# Reading a minibinder's interface with a DinB-like protein

The starting design is a 63-residue minibinder that lays its first and third helices against a DinB-like domain-containing protein from Chloroflexota.

Target sequence: MAWEHLGPRDKQPDPMAAVLEWGLRQAHDRLVEIVSDMSDDQLSWSPQPGAHSLGFVIWHIARCDDNYLRVHIQGRQEIWQEERWYERWSMDPESTGMLLSDDQAADLVLPAKADIVDYCRRVWNEVDDYVAGLGSSGMAQTVSNIPRTTDMTIGQIIVSHVVGHDNRHLGEMEYIKGLMGLRGSVTL

Starting design: MSREYREEVKQYIIQLMVDTGFSPEQIEEVKAEFESDDSLSDDEDFFNLILRILSLFDDFFFS

Co-folded model of the target and the binder:
């Protein structure tokens, strides 16, 4: 249901949260759509040694979103860890897709596309629902454990490290797909 | 989304820019853009405007 003003005025959805939720769902749907017509082999392709593949990038986005929501915002265990997705994929439990060495990237073996998308959707459904439920007081709450930066409010984190980060990598994925001679989701 | 709720979103973003440390010039540019887009557009046009302005925060933290 869309947020509306038909309840008591203090029970209505936060309008900023509604905008953020809309933007996130759009970005996440686009991310899934980009890979929808690709094979497992195409997802693992990279333009040169050490460069990112589409499969790596979409996993990296979801891992970062998982980490920011669960660990930094909520003080909870990541979905990756809690639901043992690393075990389902036969991967290192500590693998984040961040700060990978060339050796770590070379050792990375991604599962089938469906498994990757299942994890992404699991994470993004929770992120999008969390944002949809934020109020102004929740967005104003300060978090102090964000890597490489000072204290940030939850609103700042969602705007910059989730919405912004997801959209930046969406552009990266479109570019990589273009290098393969393939088309993005909308222009096919 | 009502006119009142759209104003809440605009005010939140302005305050977020202040709290983040954007320059007064950048903040005035965004205020001016909000004033020029004050009429008639449907919710999707408003949401897209907001998301475009939010990209300034990505540039701030990661540029």
């Amino acid at each position: 249901m869309a947020w509306e003003h038909l309840g008591p005025r203090d029970k209505q959805p936060d309008p900023m949260a509604a905008v953020l939720e809309w933007g996130l769902r759009q970005a996440h749907d686009r991310l899934v759509e980009i890979v929808s017509d690709m094979s497992d082999d195409q997802l693992s392709w990279s333009p040169q040694p050490g460069a990112h593949s589409l499969g790596f990038v979409i996993w990296h986005i979801a891992r970062c979103d998982d980490n920011y929501l669960r660990v930094h915002i909520q003080g909870r265990q990541e979905i990756w860890q809690e639901e043992r997705w690393y075990e389902r994929w036969s991967m290192d439990p500590e693998s984040t897709g961040m700060l990978l060495s060339d050796d770590q990237a070379a050792d990375l073996v991604l599962p089938a596309k469906a498994d990757i998308v299942d994890y992404c959707r699991r994470v993004w459904n929770e992120v999008d629902d969390y944002v949809a439920g934020l109020g102004s007081s929740g967005m104003a709450q300060t978090v102090s454990n964000i890597p490489r930066t000072t204290d940030m409010t939850i609103g700042q984190i969602i705007v910059s490290h989730v919405v912004g980060h997801d959209n930046r990598h969406l552009g990266e994925m479109e570019y990589i797909k273009g290098l393969m001679g393939l088309r993005g989701s909308v222009t096919l | 989304m009502s006119r009142e709720y759209r104003e809440e979103v605009k005010q939140y973003i302005i305050q977020l820019m202040v709290d983040t440390g954007f320059s007064p010039e950048q903040i005035e540019e965004v205020k001016a853009e909000f004033e020029s887009d004050d009429s008639l557009s449907d919710d999707e046009d408003f949401f897209n405007l907001i998301l475009r302005i939010l990209s300034l925060f990505d540039d701030f933290f990661f540029s």

The binder covers two helical stretches of the target, one bearing P15, M16, V19 and W22, the other Q156, V159 and R168. Every structure and effect described here comes from computational prediction rather than measurement. Each round alters the binder and is compared with the parent sequence, the best design so far.

## Round 1

V9A would impair recognition of the target. True?

True, predicted recognition is greatly impaired. In helix 1, V9 rests against target P15, M16 and V19, whereas alanine reaches only P15. Removing two methyl groups probably leaves this nonpolar patch poorly filled.

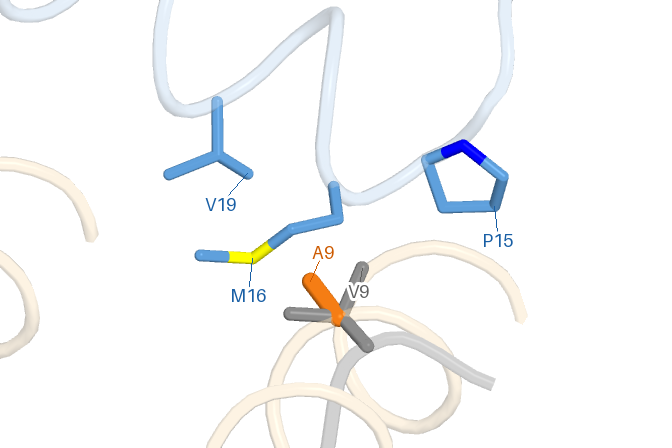
V9A beside target P15, M16 and V19, with the old side chain gray, the new one orange and target residues blue. Only one of the repeated predictions is pictured each time, with dashes for its possible hydrogen bonds; some don't hold up in repeat predictions, and the text doesn't count them.

## Round 2

How would you characterise the outcome of L54D with D58L?

Predicted binding is severely impaired, and the variant cannot be placed reliably. In helix 3, L54 originally meets target M16 and V159, while D58 touches target G164 and forms a salt bridge with R168. Burying a charge and losing that pairing could each contribute.

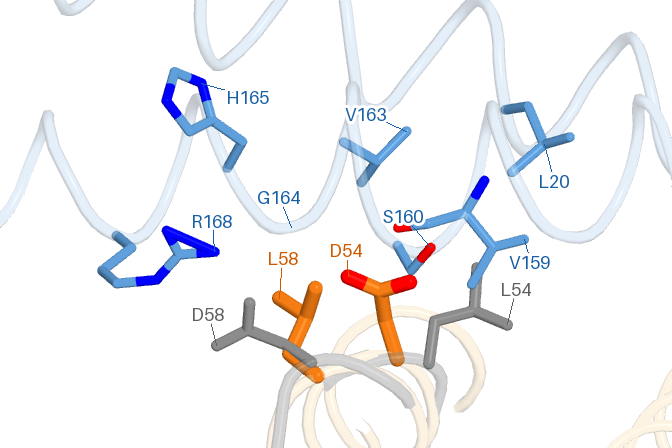
L54D and D58L laid onto the earlier pose, near target V159, G164 and R168.

## Round 3

Does L16V cost anything in binding?

Yes, predicted binding falls. L16, in helix 1, spans target Q156 and V159, but valine keeps only Q156. The shorter side chain seems unable to reach its nonpolar partner.

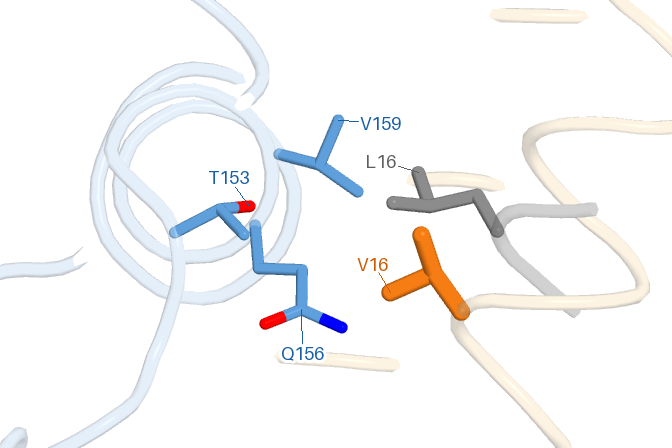
L16V with target T153, Q156 and V159.

## Round 4

Can you tell whether F47A improves or worsens binding?

It worsens predicted binding. The ring of F47, in helix 3, lies against target V19 and W22. Alanine retains only W22, suggesting that this position needs enough length to cover both.

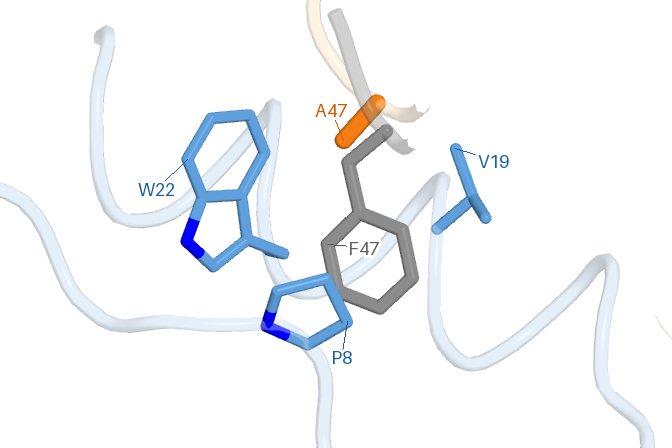
F47A with target V19 and W22.

## Round 5

In which direction does M1L push binding?

Steeply downward, by prediction. M1, in the binder's opening loop, touches target P15, while leucine finds no lasting partner. Binder N48 also loses target W22. These modest changes do not readily explain so large a drop.

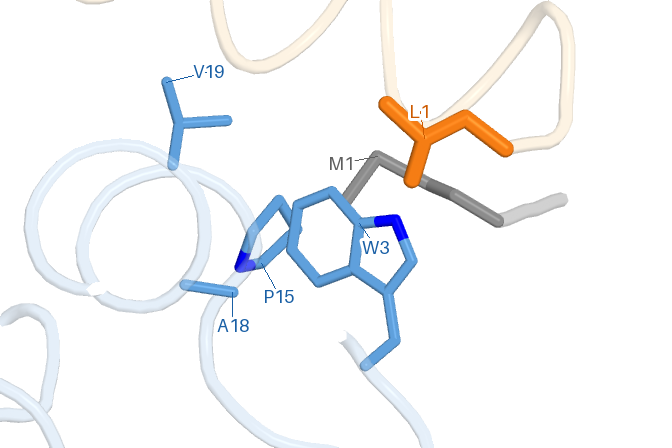
M1L near target W3, P15, A18 and V19.

## Round 6

Y5W with I50V would impair recognition. True?

True, modelled recognition is impaired. In helix 1, Y5 touches target W3 and P15 and hydrogen-bonds to Q12. Tryptophan gives up that bond but adds target A18 and V19. In helix 3, the smaller V50 still meets target V19. Broader contact does not help here, and either substitution could be responsible.

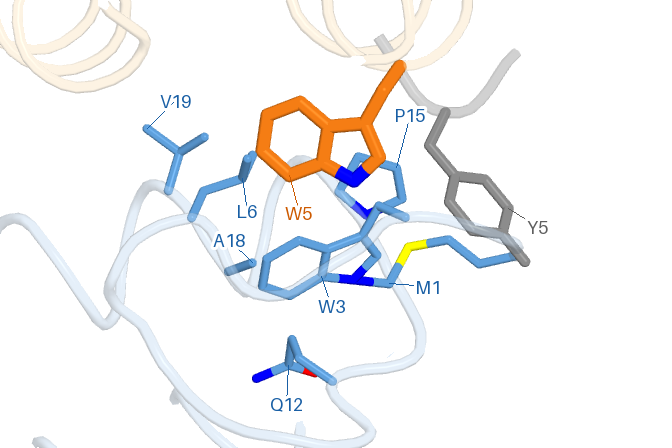
Y5W with target W3, Q12, P15, A18 and V19.

## Round 7

Characterise the outcome of T20I with L54F.

Predicted binding is greatly impaired. In helix 1, I20 replaces threonine's hydrogen bond to target Q156 with simple packing. F54 keeps leucine's partners, target M16 and V159, and adds V19, L20 and V163. Meanwhile, binder M1, Y5 and Y12 each lose a contact. The bulky ring may be unseating helix 1, though this pair cannot isolate its effect.

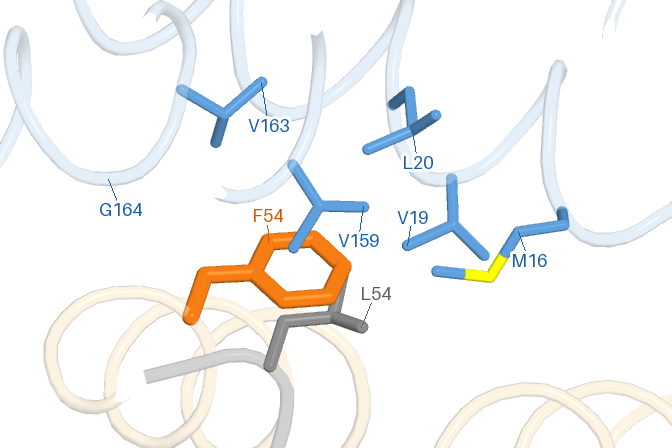
L54F among target M16, V19, L20, V159 and V163.

## Round 8

Is there a binding cost to Y5F with F62N?

No, predicted binding holds. Without tyrosine's hydroxyl, F5 loses the hydrogen bond to target Q12. It also leaves target W3, keeps P15 and adds A18 and V19. At the end of helix 3, N62 only grazes target R168, where phenylalanine rested. Neither the hydrogen bond nor that ring appears essential.

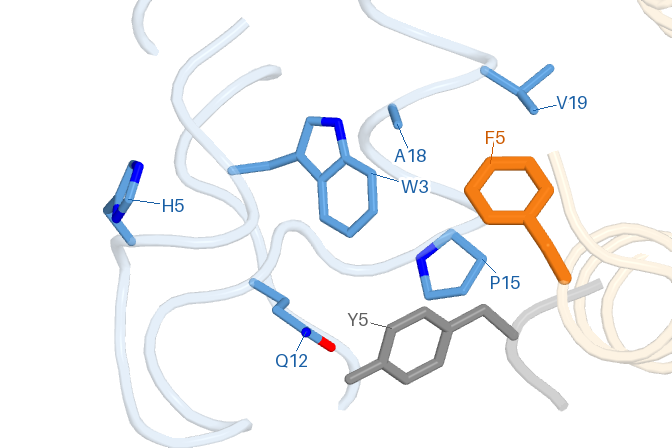
Y5F with target W3, Q12, P15, A18 and V19.

## Round 9

Does L51M improve or worsen binding?

It improves predicted binding and joins the parent sequence. In helix 3, methionine touches target W22 and G23, just as leucine does. The unchanged partners leave the gain unexplained, although a flexible, unbranched side chain may fit better over the small glycine.

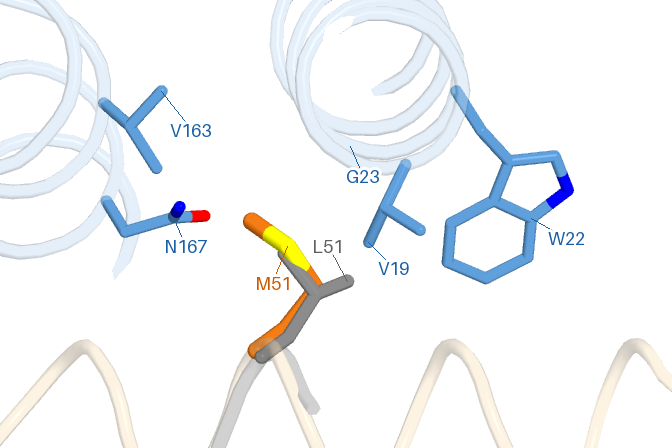
L51M with target V19, W22 and G23.

## Round 10

Which way do L16N and D58G together push binding?

Sharply downward in the prediction, and the binder shifts position. N16 loses leucine's hold on target Q156 and V159, while G58 loses target G164 and the salt bridge to R168. Both substitutions release the same target helix, and glycine may also loosen the binder's own helix. Their shares cannot be separated.

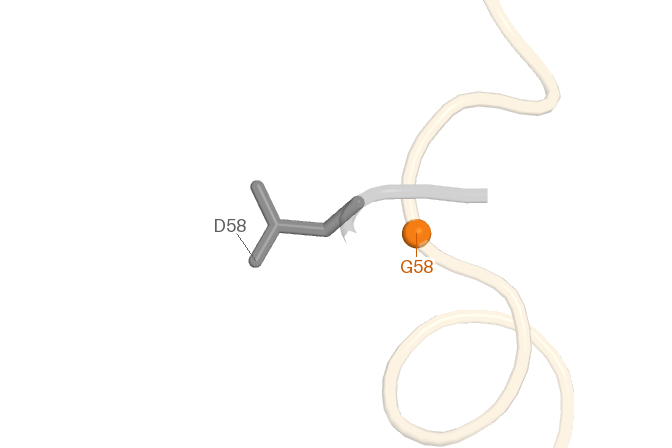
D58G with the old binder laid onto the new pose, and no target residue close enough to draw.

## Round 11

T20I with D43N would impair recognition. True?

Not true; predicted recognition stays about steady. In this parent sequence, T20 only brushes target Q156, and isoleucine makes no lasting contact. Position 43, in helix 3, has no steady partner before or after. Binder D58 also loses its salt bridge to target R168 without evident cost. Tolerance of T20I points toward L54F as the problem in round 7, although the parent sequences differ.

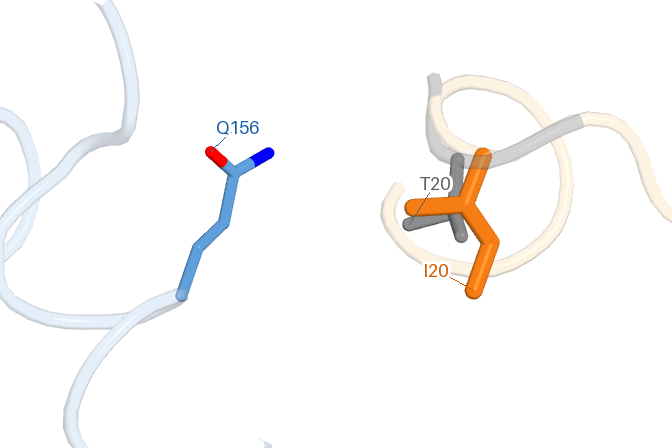
T20I near target Q156.

## Round 12

What is the binding outcome of E8R with L16Q?

Predicted binding is severely impaired, with no dependable placement on the target. In the parent sequence, E8 in helix 1 touches target P15, and L16 meets target Q156 and V159. As in round 10, a polar residue at binder position 16 accompanies a large loss, but the charge reversal may contribute.

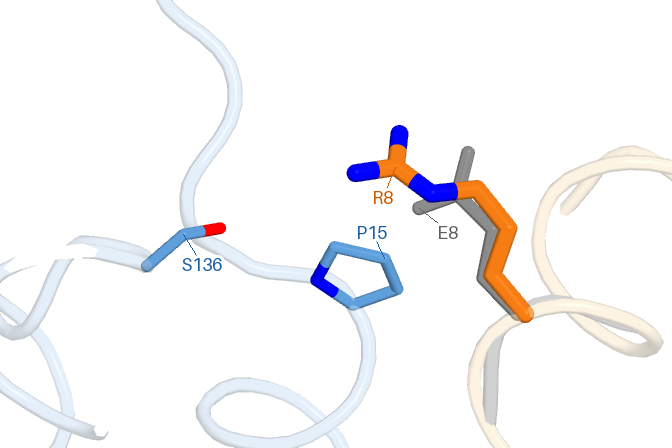
E8R laid onto the earlier pose, near target P15 and S136.

## Round 13

Does F62H cost any binding?

No, computed binding stays about level. In this parent sequence F62 lies against target H161, whereas histidine hydrogen-bonds to target R168. Together with round 8, this suggests that the helix end accepts polar side chains.

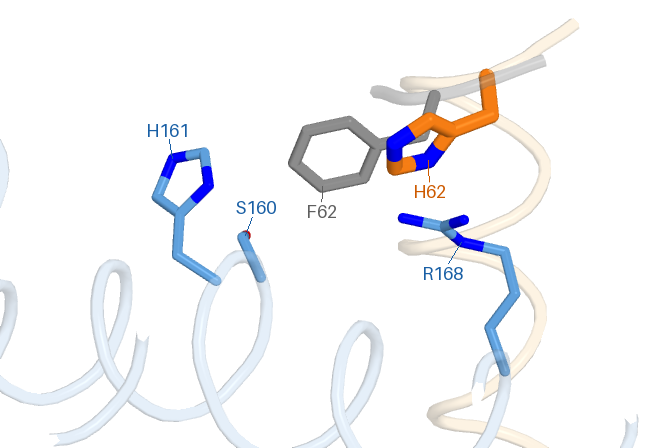
F62H with target S160, H161 and R168.

## Round 14

Can you tell whether L16F improves or worsens binding?

Neither; the prediction looks neutral. Phenylalanine keeps target Q156 and V159 and adds S160, while binder M1, Y5 and E44 each lose a contact. Position 16 seems to need nonpolar reach to target V159, with no net reward for extra bulk.

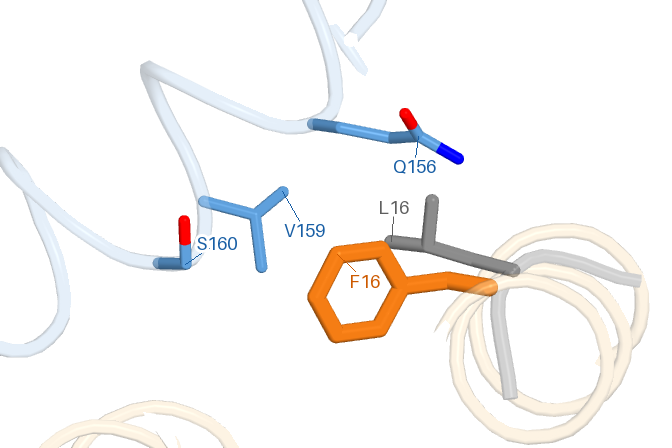
L16F with target Q156, V159 and S160.

## Round 15

In which direction does F47L move binding?

Hardly anywhere; predicted binding stays put. Leucine covers target V19 and W22 as phenylalanine does. Set beside the alanine in round 4, this suggests that reach matters more than an aromatic ring.

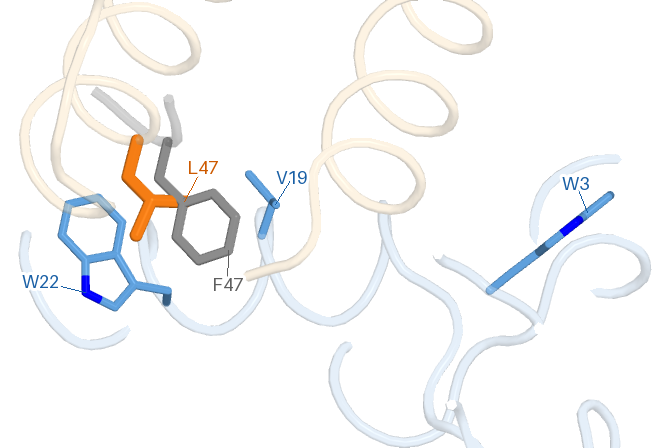
F47L with target W3, V19 and W22.

## Round 16

F47Y with N48W would impair recognition. True?

Not true; modelled recognition is about the same. Y47 preserves the contacts with target V19 and W22. Next along helix 3, W48 keeps asparagine's partner, target W22, and adds Q26. There appears to be room for both rings, but no net benefit.

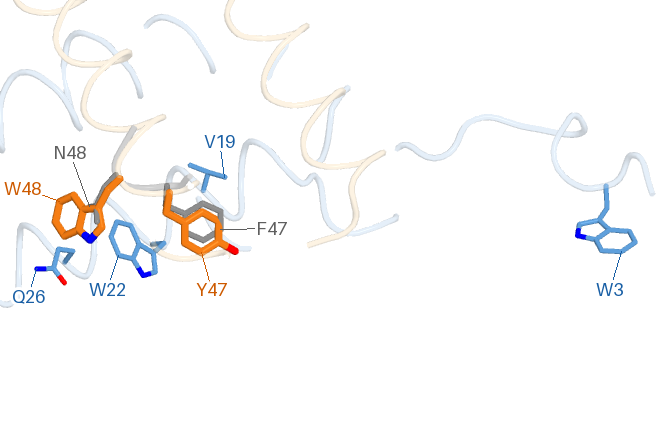
F47Y and N48W with target V19, W22 and Q26.

## Round 17

Characterise the outcome of F47K with D58Y.

Predicted binding improves, and both substitutions are kept. K47 still meets target V19 and W22, probably through the hydrocarbon part of its long side chain. Y58 gives up aspartate's salt bridge but lies against target G164, H165 and R168, while binder D59 now pairs with that arginine. Broader packing with the charge pairing preserved could explain the gain, though neither substitution is tested alone.

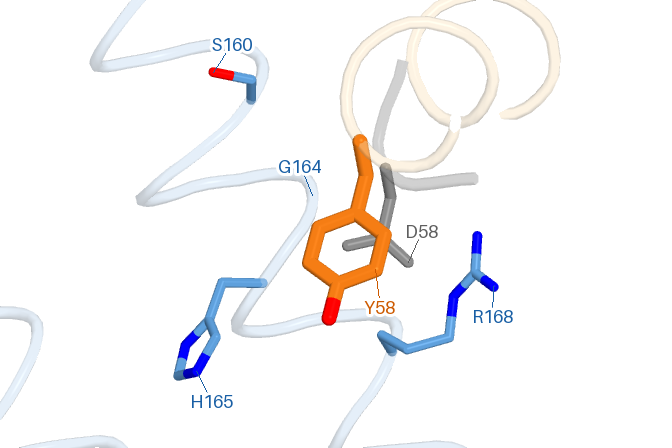
D58Y with target S160, G164, H165 and R168.

## What this target wants from a binder

The best design carries F47K, L51M and D58Y. Its interface is modelled with confidence, and its predicted binding is far better than the starting design's.

Final design: MSREYREEVKQYIIQLMVDTGFSPEQIEEVKAEFESDDSLSDDEDFKNLIMRILSLFYDFFFS

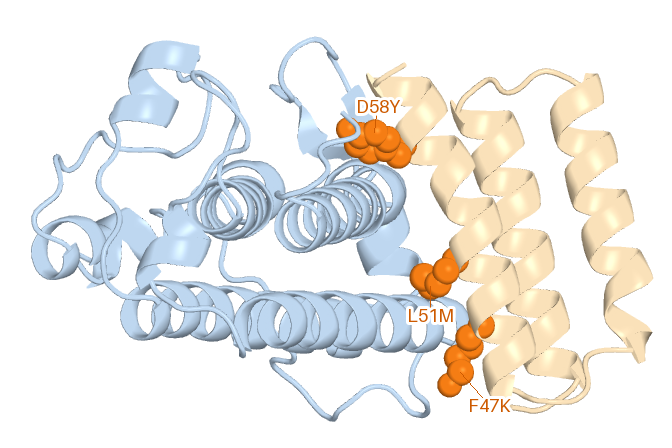
The final complex, with the target pale blue, the binder pale orange and side chains that differ from the start as orange spheres.

The predictions favor nonpolar side chains of suitable size over target P15, M16, V19 and V159. In binder helix 1, that means valine at 9 and leucine or phenylalanine at 16. In helix 3, they favor methionine at 51 and, on evidence from paired substitutions, leucine at 54. Position 47 needs enough length to span target V19 and W22, but no ring. The best combination puts lysine there and tyrosine at 58, against target G164, H165 and R168, with binder D59 supplying the salt bridge. Binder positions 20, 43, 48 and 62 appear more forgiving.

The predictions argue against shortening binder residues 9, 16 or 47 and, for unclear reasons, against M1L. Polar residues at 16, aspartate or phenylalanine at 54, and leucine or glycine at 58 also look risky, though each appears only alongside another substitution. Touching more target residues does not by itself improve predicted binding.